# Reading a basic enzyme surface, one replacement at a time

The surface covered here is a mostly basic patch with greasy spots set into it. It belongs to an RNA 2',3'-cyclic phosphodiesterase from Hydrogenothermaceae, and the binder is a small helical protein of 94 residues. All structures and outcomes below are computed by a structure prediction model; none has been confirmed in the lab.

Target sequence: MEKRVFVGSFVDWKKLKKSYTDIKKDLSGVVSGSWVKPENFHITYKFLGNTKVEKINDILHILNKDFNKELEVNITLKGLGVFPNLDDPKVLFFKVLENEILKEIFLNLEEKLYSIGYKKEIKPFIPHITILRIKEVKQAQFVEKLKKYEEKLFLKQETITVNLIESILNPTGAVYKKLN

Starting binder sequence: NGFDFENLTPLQKEAVELFREHPELFREELVKEIKRMGLEGIDPDKVLNMSDEEFLDYFLRFRFISTEPGDEEIMEEMAEEFVERFKKELKKNQ

A model of the two together, with the target as the first chain:
């Protein structure tokens, strides 16, 4: 009766697969953790968590009304970032360059989801695509290796869709399934 | 709805109690953490000056990293680290 869901946009992971493989090889020996499968690469607008089917239908109604088509956004992935910061690296991600259309998508989604009971996010929207959840790191060596990626262009993608996505935990990792 | 205190995790309950006992220091430590994380869009003066009720709602919804599926374990770890750092700072200021 419940599904673990988020609202997000997938990216063209096939164009990122070589860069992902190169980054993974380059960082071997200085970082370890849970690498994200390229087919799962996405931008998250809002993580909703375990959600009852009645609420899922409300969310799908919103998305089908206001987001039911390919959107021309022209996103650019350039550089690698780290959360929370380089002194305490926990998450490695592809940076998404500042994009006003993407910001408007986020703000519109926040307003629509607020109207059906979801509180608005209080942190700034920082679009990104997670590639590794870090467990162990040789911090100084890791930071040094990241310098080569600072200005690296990974992807330009003209269009995205906004989807309600189910996260299904399998023994082999997460599987993401579009619900619209 | 906001957070129901009875449905808070043990870590969240501990954090709320620490805030209630030391509200000014707790706010200051959260501002330091926000700066450490590079969250420049968050106004430190608003965090320091919002009401206690607004602050608790804000803190309990605060994510130490991005809000994504799969980040839950990392977020819990960072929240635990924040609470432990706060306790150390509390001893220094007593």
């Amino acid at each position: 009766m419940e599904k673990r869901v988020f609202v997000g946009s997938f990216v063209d992971w096939k164009k990122l697969k070589k860069s992902y493989t190169d980054i993974k090889k380059d960082l071997s020996g200085v970082v370890s953790g849970s690498w994200v499968k390229p087919e799962n690469f996405h931008i998250t607008y809002k993580f909703l968590g375990n959600t009852k089917v009645e609420k899922i239908n409300d969310i799908l109604h919103i998305l089908n009304k206001d987001f039911n088509k390919e959107l021309e956004v022209n996103i650019t992935l350039k550089g690698l970032g780290v959360f929370p910061n380089l002194d305490d690296p926990k998450v490695l991600f592809f940076k998404v360059l500042e994009n006003e259309i993407l910001k408007e998508i986020f703000l519109n989604l926040e307003e629509k989801l607020y109207s059906i009971g979801y509180k608005k996010e209080i942190k700034p929207f920082i679009p990104h695509i997670t590639i590794l959840r870090i467990k162990e790191v040789k911090q100084a060596q890791f930071v040094e290796k990241l310098k080569k990626y600072e200005e690296k262009l990974f992807l330009k993608q003209e269009t995205i869709t906004v989807n309600l996505i189910e996260s299904i935990l399998n023994p082999t990792g997460a599987v993401y399934k579009k619900l619209n | 709805n906001g957070f129901d205190f009875e449905n808070l995790t043990p870590l969240q309950k501990e954090a709320v109690e620490l805030f209630r006992e030391h509200p000014e220091l707790f706010r200051e430590e959260l501002v330091k953490e926000i700066k450490r994380m590079g969250l420049e869009g968050i106004d430190p003066d608003k965090v320091l000056n919002m009401s206690d009720e607004e602050f608790l709602d804000y803190f309990l919804r605060f994510r130490f990293i991005s809000t994504e599926p799969g980040d839950e374990e990392i977020m819990e770890e960072m929240a635990e680290e924040f609470v432990e750092r706060f306790k150390k700072e509390l001893k220094k200021n007593q």

On the target, strands supply Arg4, Phe6, His42, Thr44, Phe47, Lys90, Val91, His128 and Arg133. Beside them runs a loop rich in lysine, from Lys119 to Pro124, with Ile122 as its greasy point. The starting binder meets that loop mainly with helix 4. Its next loop, residues 65 to 70, reaches toward Phe6, Thr44, Phe47 and His128, and helix 5 sets acids against Arg4, Lys90 and Arg133. Each step below tries one or more replacements on the reference, meaning the best design so far.

1. Any predicted binding penalty from E68L, in the loop before helix 5? Result: yes, a large one, and the reference stays as it is. In the reference, the binder's Glu68 hydrogen-bonds to the target's His128 and Thr130 and lies against Thr44. Leucine's side chain cannot hydrogen-bond, which probably suits these polar neighbors poorly. The model settles on no reliable placement for the variant, so its new contacts can't be described.

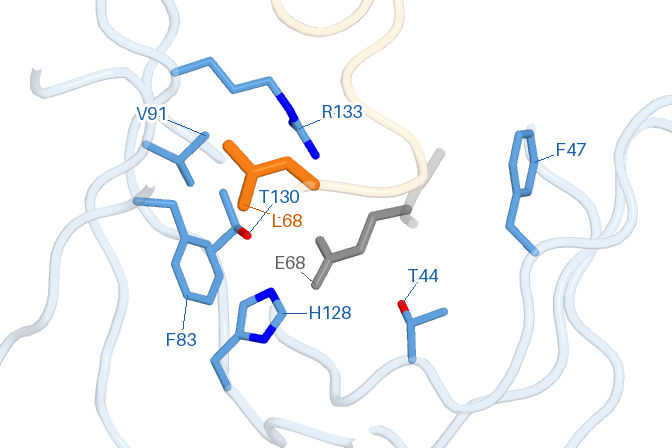
E68L with the old side chain in gray, the new one in orange and target residues, including Thr44, His128 and Thr130, in blue; the variant is laid onto the earlier design's pose. Throughout, dashed lines are the polar contacts of just the one model drawn; the text follows the consensus of the predictions, so the two can differ.

2. I only have budget for variants predicted to improve binding. Does G70I, two residues further along the same loop, qualify? Result: it doesn't; predicted binding drops sharply, and the reference is kept. The binder's Gly70 has no side chain, and its backbone hydrogen-bonds to the target's Arg133. Isoleucine adds bulk at this contact, a likely reason for the loss, though the variant's own pose is too uncertain to show what moves.

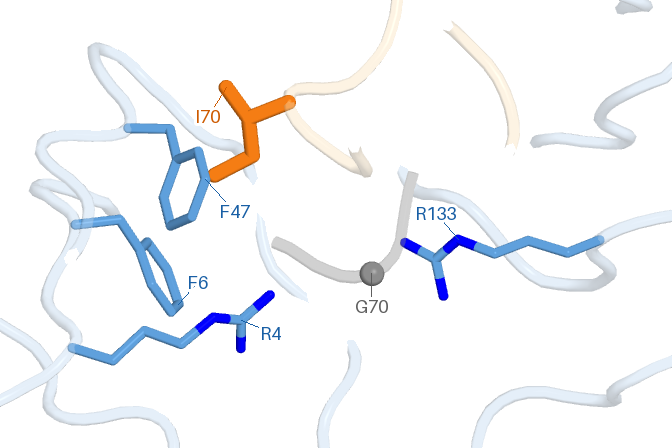
G70I, laid onto the earlier design's pose, with the target's Arg4, Phe6, Phe47 and Arg133.

3. Is the R61K variant, altered on helix 4, worth synthesizing if my goal is a design with tighter predicted binding? Result: no, it is predicted to bind far worse, so the reference is unchanged. The binder's Arg61 lies along the target's Lys119, and its side chain hydrogen-bonds to the backbone of Lys120. Lysine keeps the positive charge but has fewer hydrogen-bonding groups, so charge alone is probably not what matters here. Again, no trustworthy pose shows the new contacts.

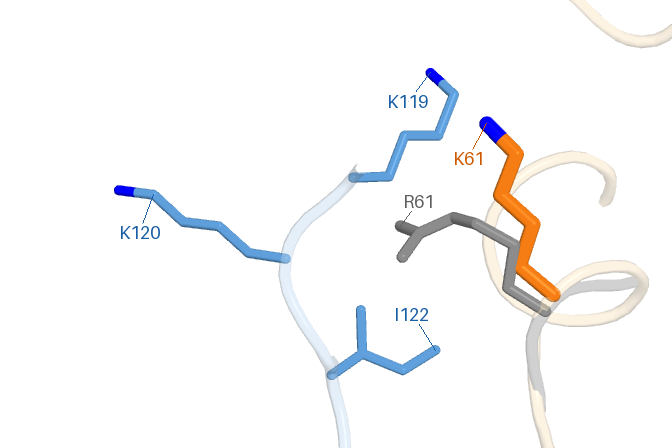
R61K, laid onto the earlier design's pose, with the target's Lys119, Lys120 and Ile122.

4. I would be grateful to learn whether a variant with Y58F and R63K on helix 4 plus E68S in the loop is expected to keep, gain or lose binding. Result: likely to gain, and it becomes the new reference. Phe58 still covers the target's Ile122, as Tyr58 did, now without a hydroxyl. Lys63 gives up the backbone hydrogen bond Arg63 made to Lys123, and Ser68 only grazes Thr44, His128 and Thr130, where Glu68 had bonded. On paper the interface has lost contacts, so they don't explain the gain. Nor can it be credited to any one of the three.

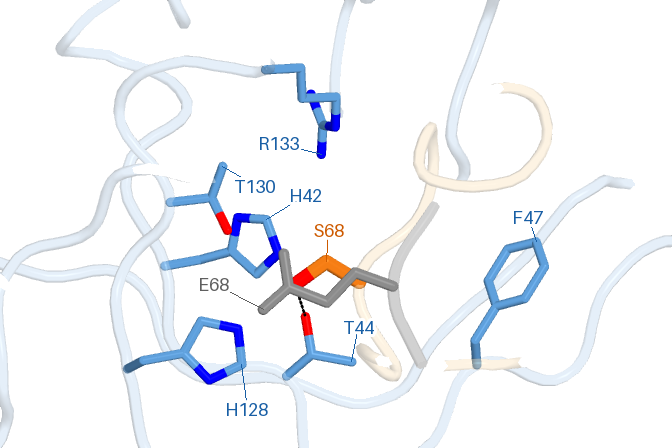
E68S with the target's Thr44, His128, Thr130 and Arg133 among the residues drawn.

5. Any predicted binding penalty from D57E, near the start of helix 4? Result: none; it's a bonus, and Glu57 joins the reference. Both acids form a salt bridge with the target's Lys119, so the key contact survives. Glutamate is the longer of the two. In the new model the binder's Arg61 also no longer sits in an unfavorable like-charge position beside Lys119, which may contribute to the gain.

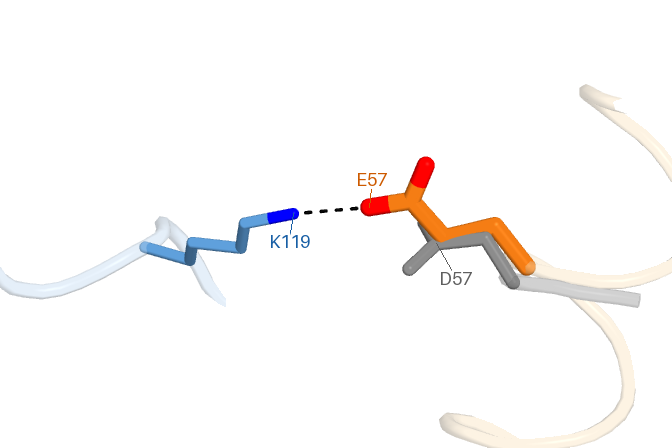
D57E with the target's Lys119.

6. With a budget only for predicted improvements, does E57Y qualify? Result: it doesn't; predicted binding falls a long way, and Glu57 stays. Tyr57 rests against the target's Lys119, but it carries no negative charge to replace the salt bridge. That lost charge pairing is the likeliest cause. Nearby, the binder's Arg61 loses its packing on Lys119 and Leu39 its packing on Pro124, while a few new contacts, such as Pro69 on His42, don't seem to make up for it.

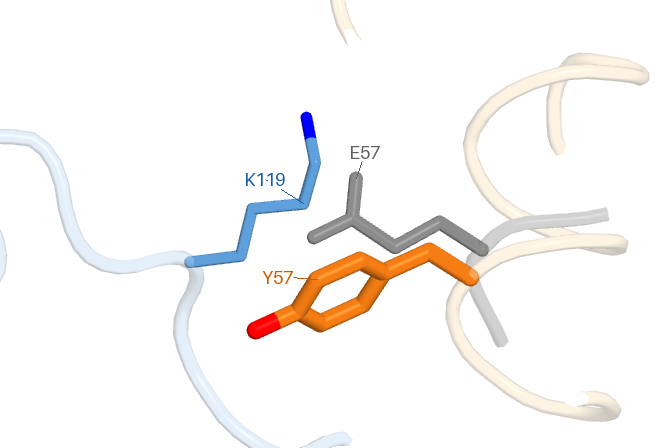
E57Y with the target's Lys119; the old binder is laid onto the new pose.

7. Is a variant combining F3I, E21K and E81K worth making if the aim is stronger predicted binding? Result: probably not; it is predicted to bind much worse, and the reference holds. Position 3 is in the leading loop and position 21 on helix 1, and neither has more than a glancing contact before or after. On helix 5, Glu81 pairs with the target's Lys90, though it also sits near the like-charged Asp88. Lys81 instead brings a positive charge up to Lys90. That clash of charges is a plausible cause, but this step alone can't separate it from the other two replacements.

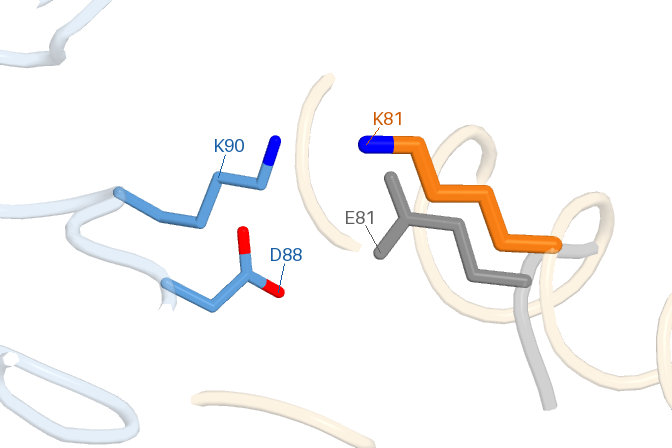
E81K with the target's Asp88 and Lys90.

8. Is the E72M variant, changed on helix 5, expected to keep, gain or lose binding? Result: likely to lose a great deal of it, so Glu72 remains in the reference. Glu72 forms a salt bridge with the target's Arg4 and also lies against Phe47. Met72 barely meets either one. Methionine is greasy and uncharged, so it cannot answer Arg4, and the loss of that pairing probably matters most.

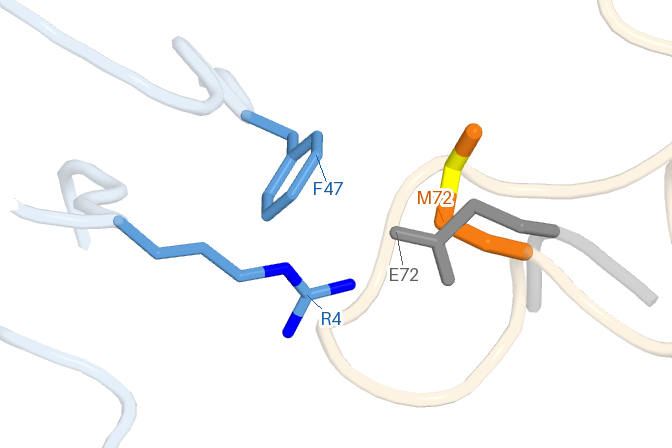
E72M with the target's Arg4 and Phe47.

9. Any predicted penalty from G2D and F5W in the leading loop together with P44H on helix 3? Result: yes, a large one, and none of the three is carried forward. The contacts offer little explanation. Residue 2 only brushes the target's Lys119 before and after, and residues 5 and 44 have no steady contact in either model. The cause may lie within the binder itself, but nothing here shows it.

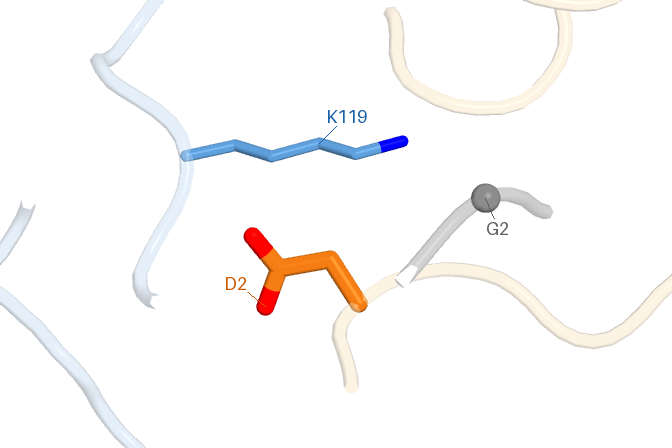
G2D with the target's Lys119; the old binder is laid onto the new pose.

10. Would T67V, in the loop before helix 5, earn a place in a budget reserved for predicted improvements? Result: it wouldn't; predicted binding drops heavily, and Thr67 stays. Threonine and valine are close in size, and both lightly touch the target's Thr44, Phe47, Glu121 and Lys123. What changes is polarity, since valine lacks the hydroxyl. That may matter, but the contacts are the same and don't account for so large a loss.

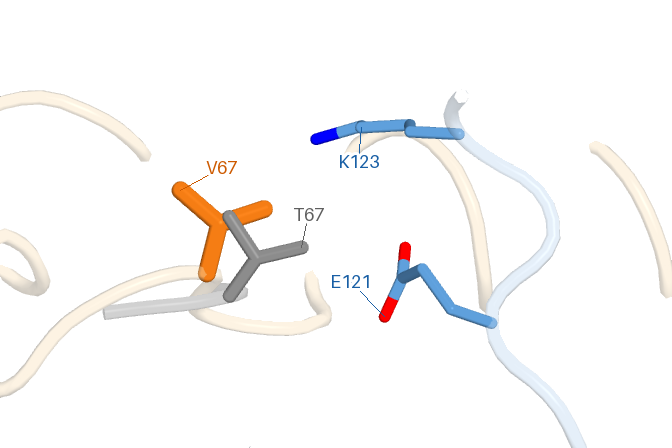
T67V with the target's Glu121 and Lys123.

11. Is a variant with F58L on helix 4 and P69M and G70W in the loop worth synthesizing in pursuit of better predicted binding? Result: no, it probably binds far worse, and the reference is kept. Phe58 covers the target's Ile122, Pro69 nestles among Phe6, Thr44 and Phe47, and the backbones of Pro69 and Gly70 both hydrogen-bond to Arg133. Tryptophan puts great bulk where glycine had none, which is a likely problem, as with isoleucine there earlier. With no dependable pose and three changes at once, the blame can't be divided.

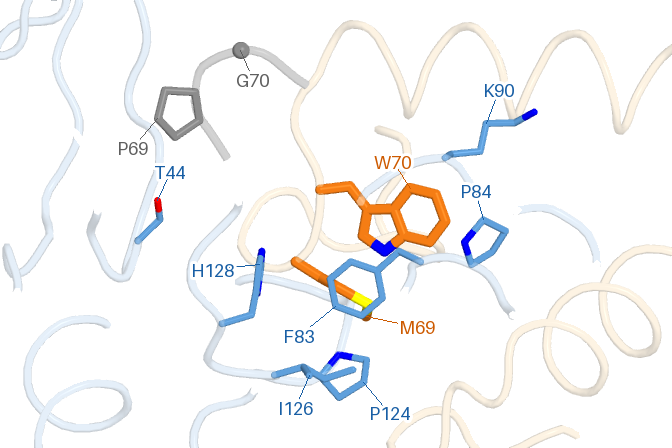
P69M and G70W, laid onto the earlier design's pose, with target residues including Thr44, Phe83, Lys90 and His128.

12. Should a variant with G2D in the leading loop and T67M and S68E before helix 5 be expected to keep, gain or lose binding? Result: likely to lose it, by a clear margin though not a drastic one, so the reference stands. Glu68 hydrogen-bonds to the target's Thr44 and Thr130 and adds a salt bridge with Arg133, while Met67 touches its surroundings as lightly as Thr67 did. Yet Pro69 loses its packing on Thr44, and Glu72 its packing on Phe47. The new polar contacts may cost more fit nearby than they return, but the three replacements can't be told apart.

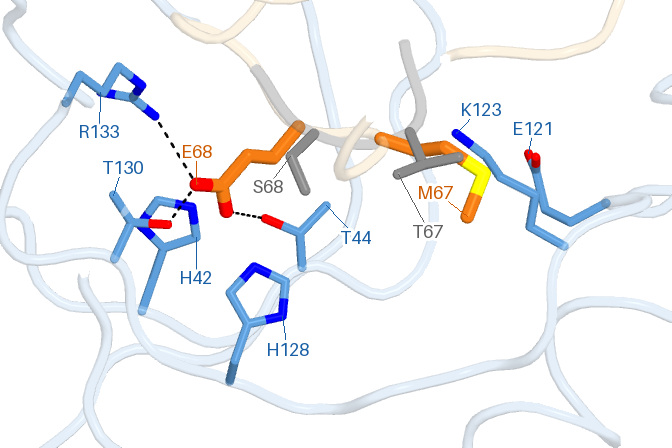
S68E and T67M with the target's Thr44, His128, Thr130 and Arg133 among the residues drawn.

13. Any predicted penalty from I42V, in the loop after helix 2, with E72A and E81K on helix 5? Result: yes, a severe one, and the reference is unchanged. Ile42 packs on the target's Pro124, Glu72 pairs with Arg4, and Glu81 pairs with Lys90. Alanine and lysine take two negative charges away from a basic surface, which probably hurts. The variant's pose is unreliable, and the share of each replacement stays unknown.

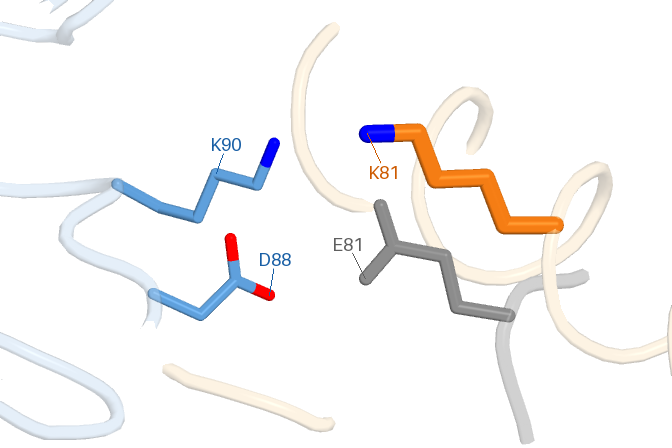
E81K with the target's Asp88 and Lys90.

14. Does E81K, this time on its own, qualify for a budget limited to predicted improvements? Result: it doesn't; predicted binding falls sharply, and Glu81 is retained. This isolates the helix 5 replacement seen in two earlier combinations. The salt bridge to the target's Lys90 is gone, and Lys81 sits near it with the same charge. Repulsion is the likely reason. The binder's Met78 also loses its packing on Lys90.

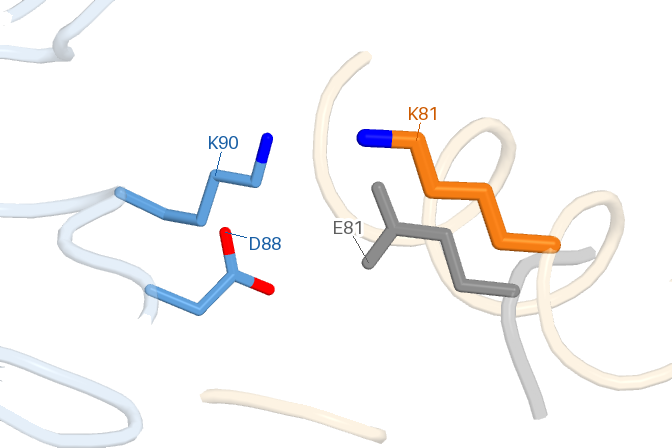
E81K as a single replacement, with the target's Asp88 and Lys90.

15. Is a variant with G41A in the loop after helix 2, F62A on helix 4 and I74T on helix 5 worth synthesizing if I want a gain in predicted binding? Result: no, it is predicted to bind far worse, and the reference is kept. Gly41 barely meets the target's Pro124, but Phe62 packs on Lys123 and Ile74 covers Lys90, Val91 and Arg133. Alanine and threonine offer less greasy surface, a plausible cause. No reliable pose shows what remains, and the effects aren't separated.

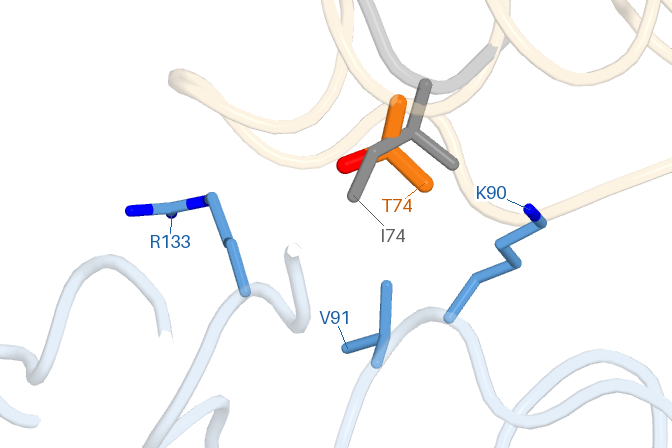
I74T with the target's Lys90, Val91 and Arg133.

The best design is therefore the one from step 5, carrying D57E, Y58F, R63K and E68S. Its interface is modelled with confidence, and it is predicted to bind far better than the starting binder.

Final binder sequence: NGFDFENLTPLQKEAVELFREHPELFREELVKEIKRMGLEGIDPDKVLNMSDEEFLEFFLRFKFISTSPGDEEIMEEMAEEFVERFKKELKKNQ

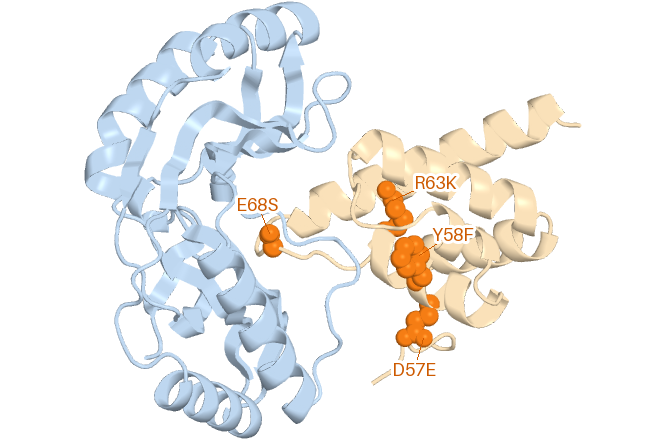
The whole final complex, with the target in pale blue, the binder in pale orange and the side chains that differ from the start as orange spheres.

What does this target want from a binder? The predictions favor acids placed against its basic residues. Position 57 wants a negative charge for Lys119, with glutamate ahead of aspartate and tyrosine far behind. Glutamate at 72 answers Arg4, and glutamate at 81 answers Lys90; the single replacements tried at each are costly in the model. Asp71, which pairs with Arg133, is never varied, so its importance is only inferred.

Position 61 favors arginine over lysine, despite their matching charge. Position 70 favors glycine: isoleucine does badly alone, and tryptophan does badly in a group. Position 67 favors threonine over valine, for reasons the contacts don't show. At 68, leucine is a poor choice. Serine arrives with a winning group and glutamate returns in a losing one, which hints at a small polar residue without proving it.

Greasy contacts fill the gaps: Phe58 on Ile122, Phe62 on Lys123, Pro69 beside Phe6 and Phe47, and Ile74 over Lys90 and Val91. These were altered only in groups, so keeping them is sensible but not proven necessary. Above all, the predictions advise against positive charge facing Lys90, the loss of an acid that already has a basic partner, and bulk at Gly70.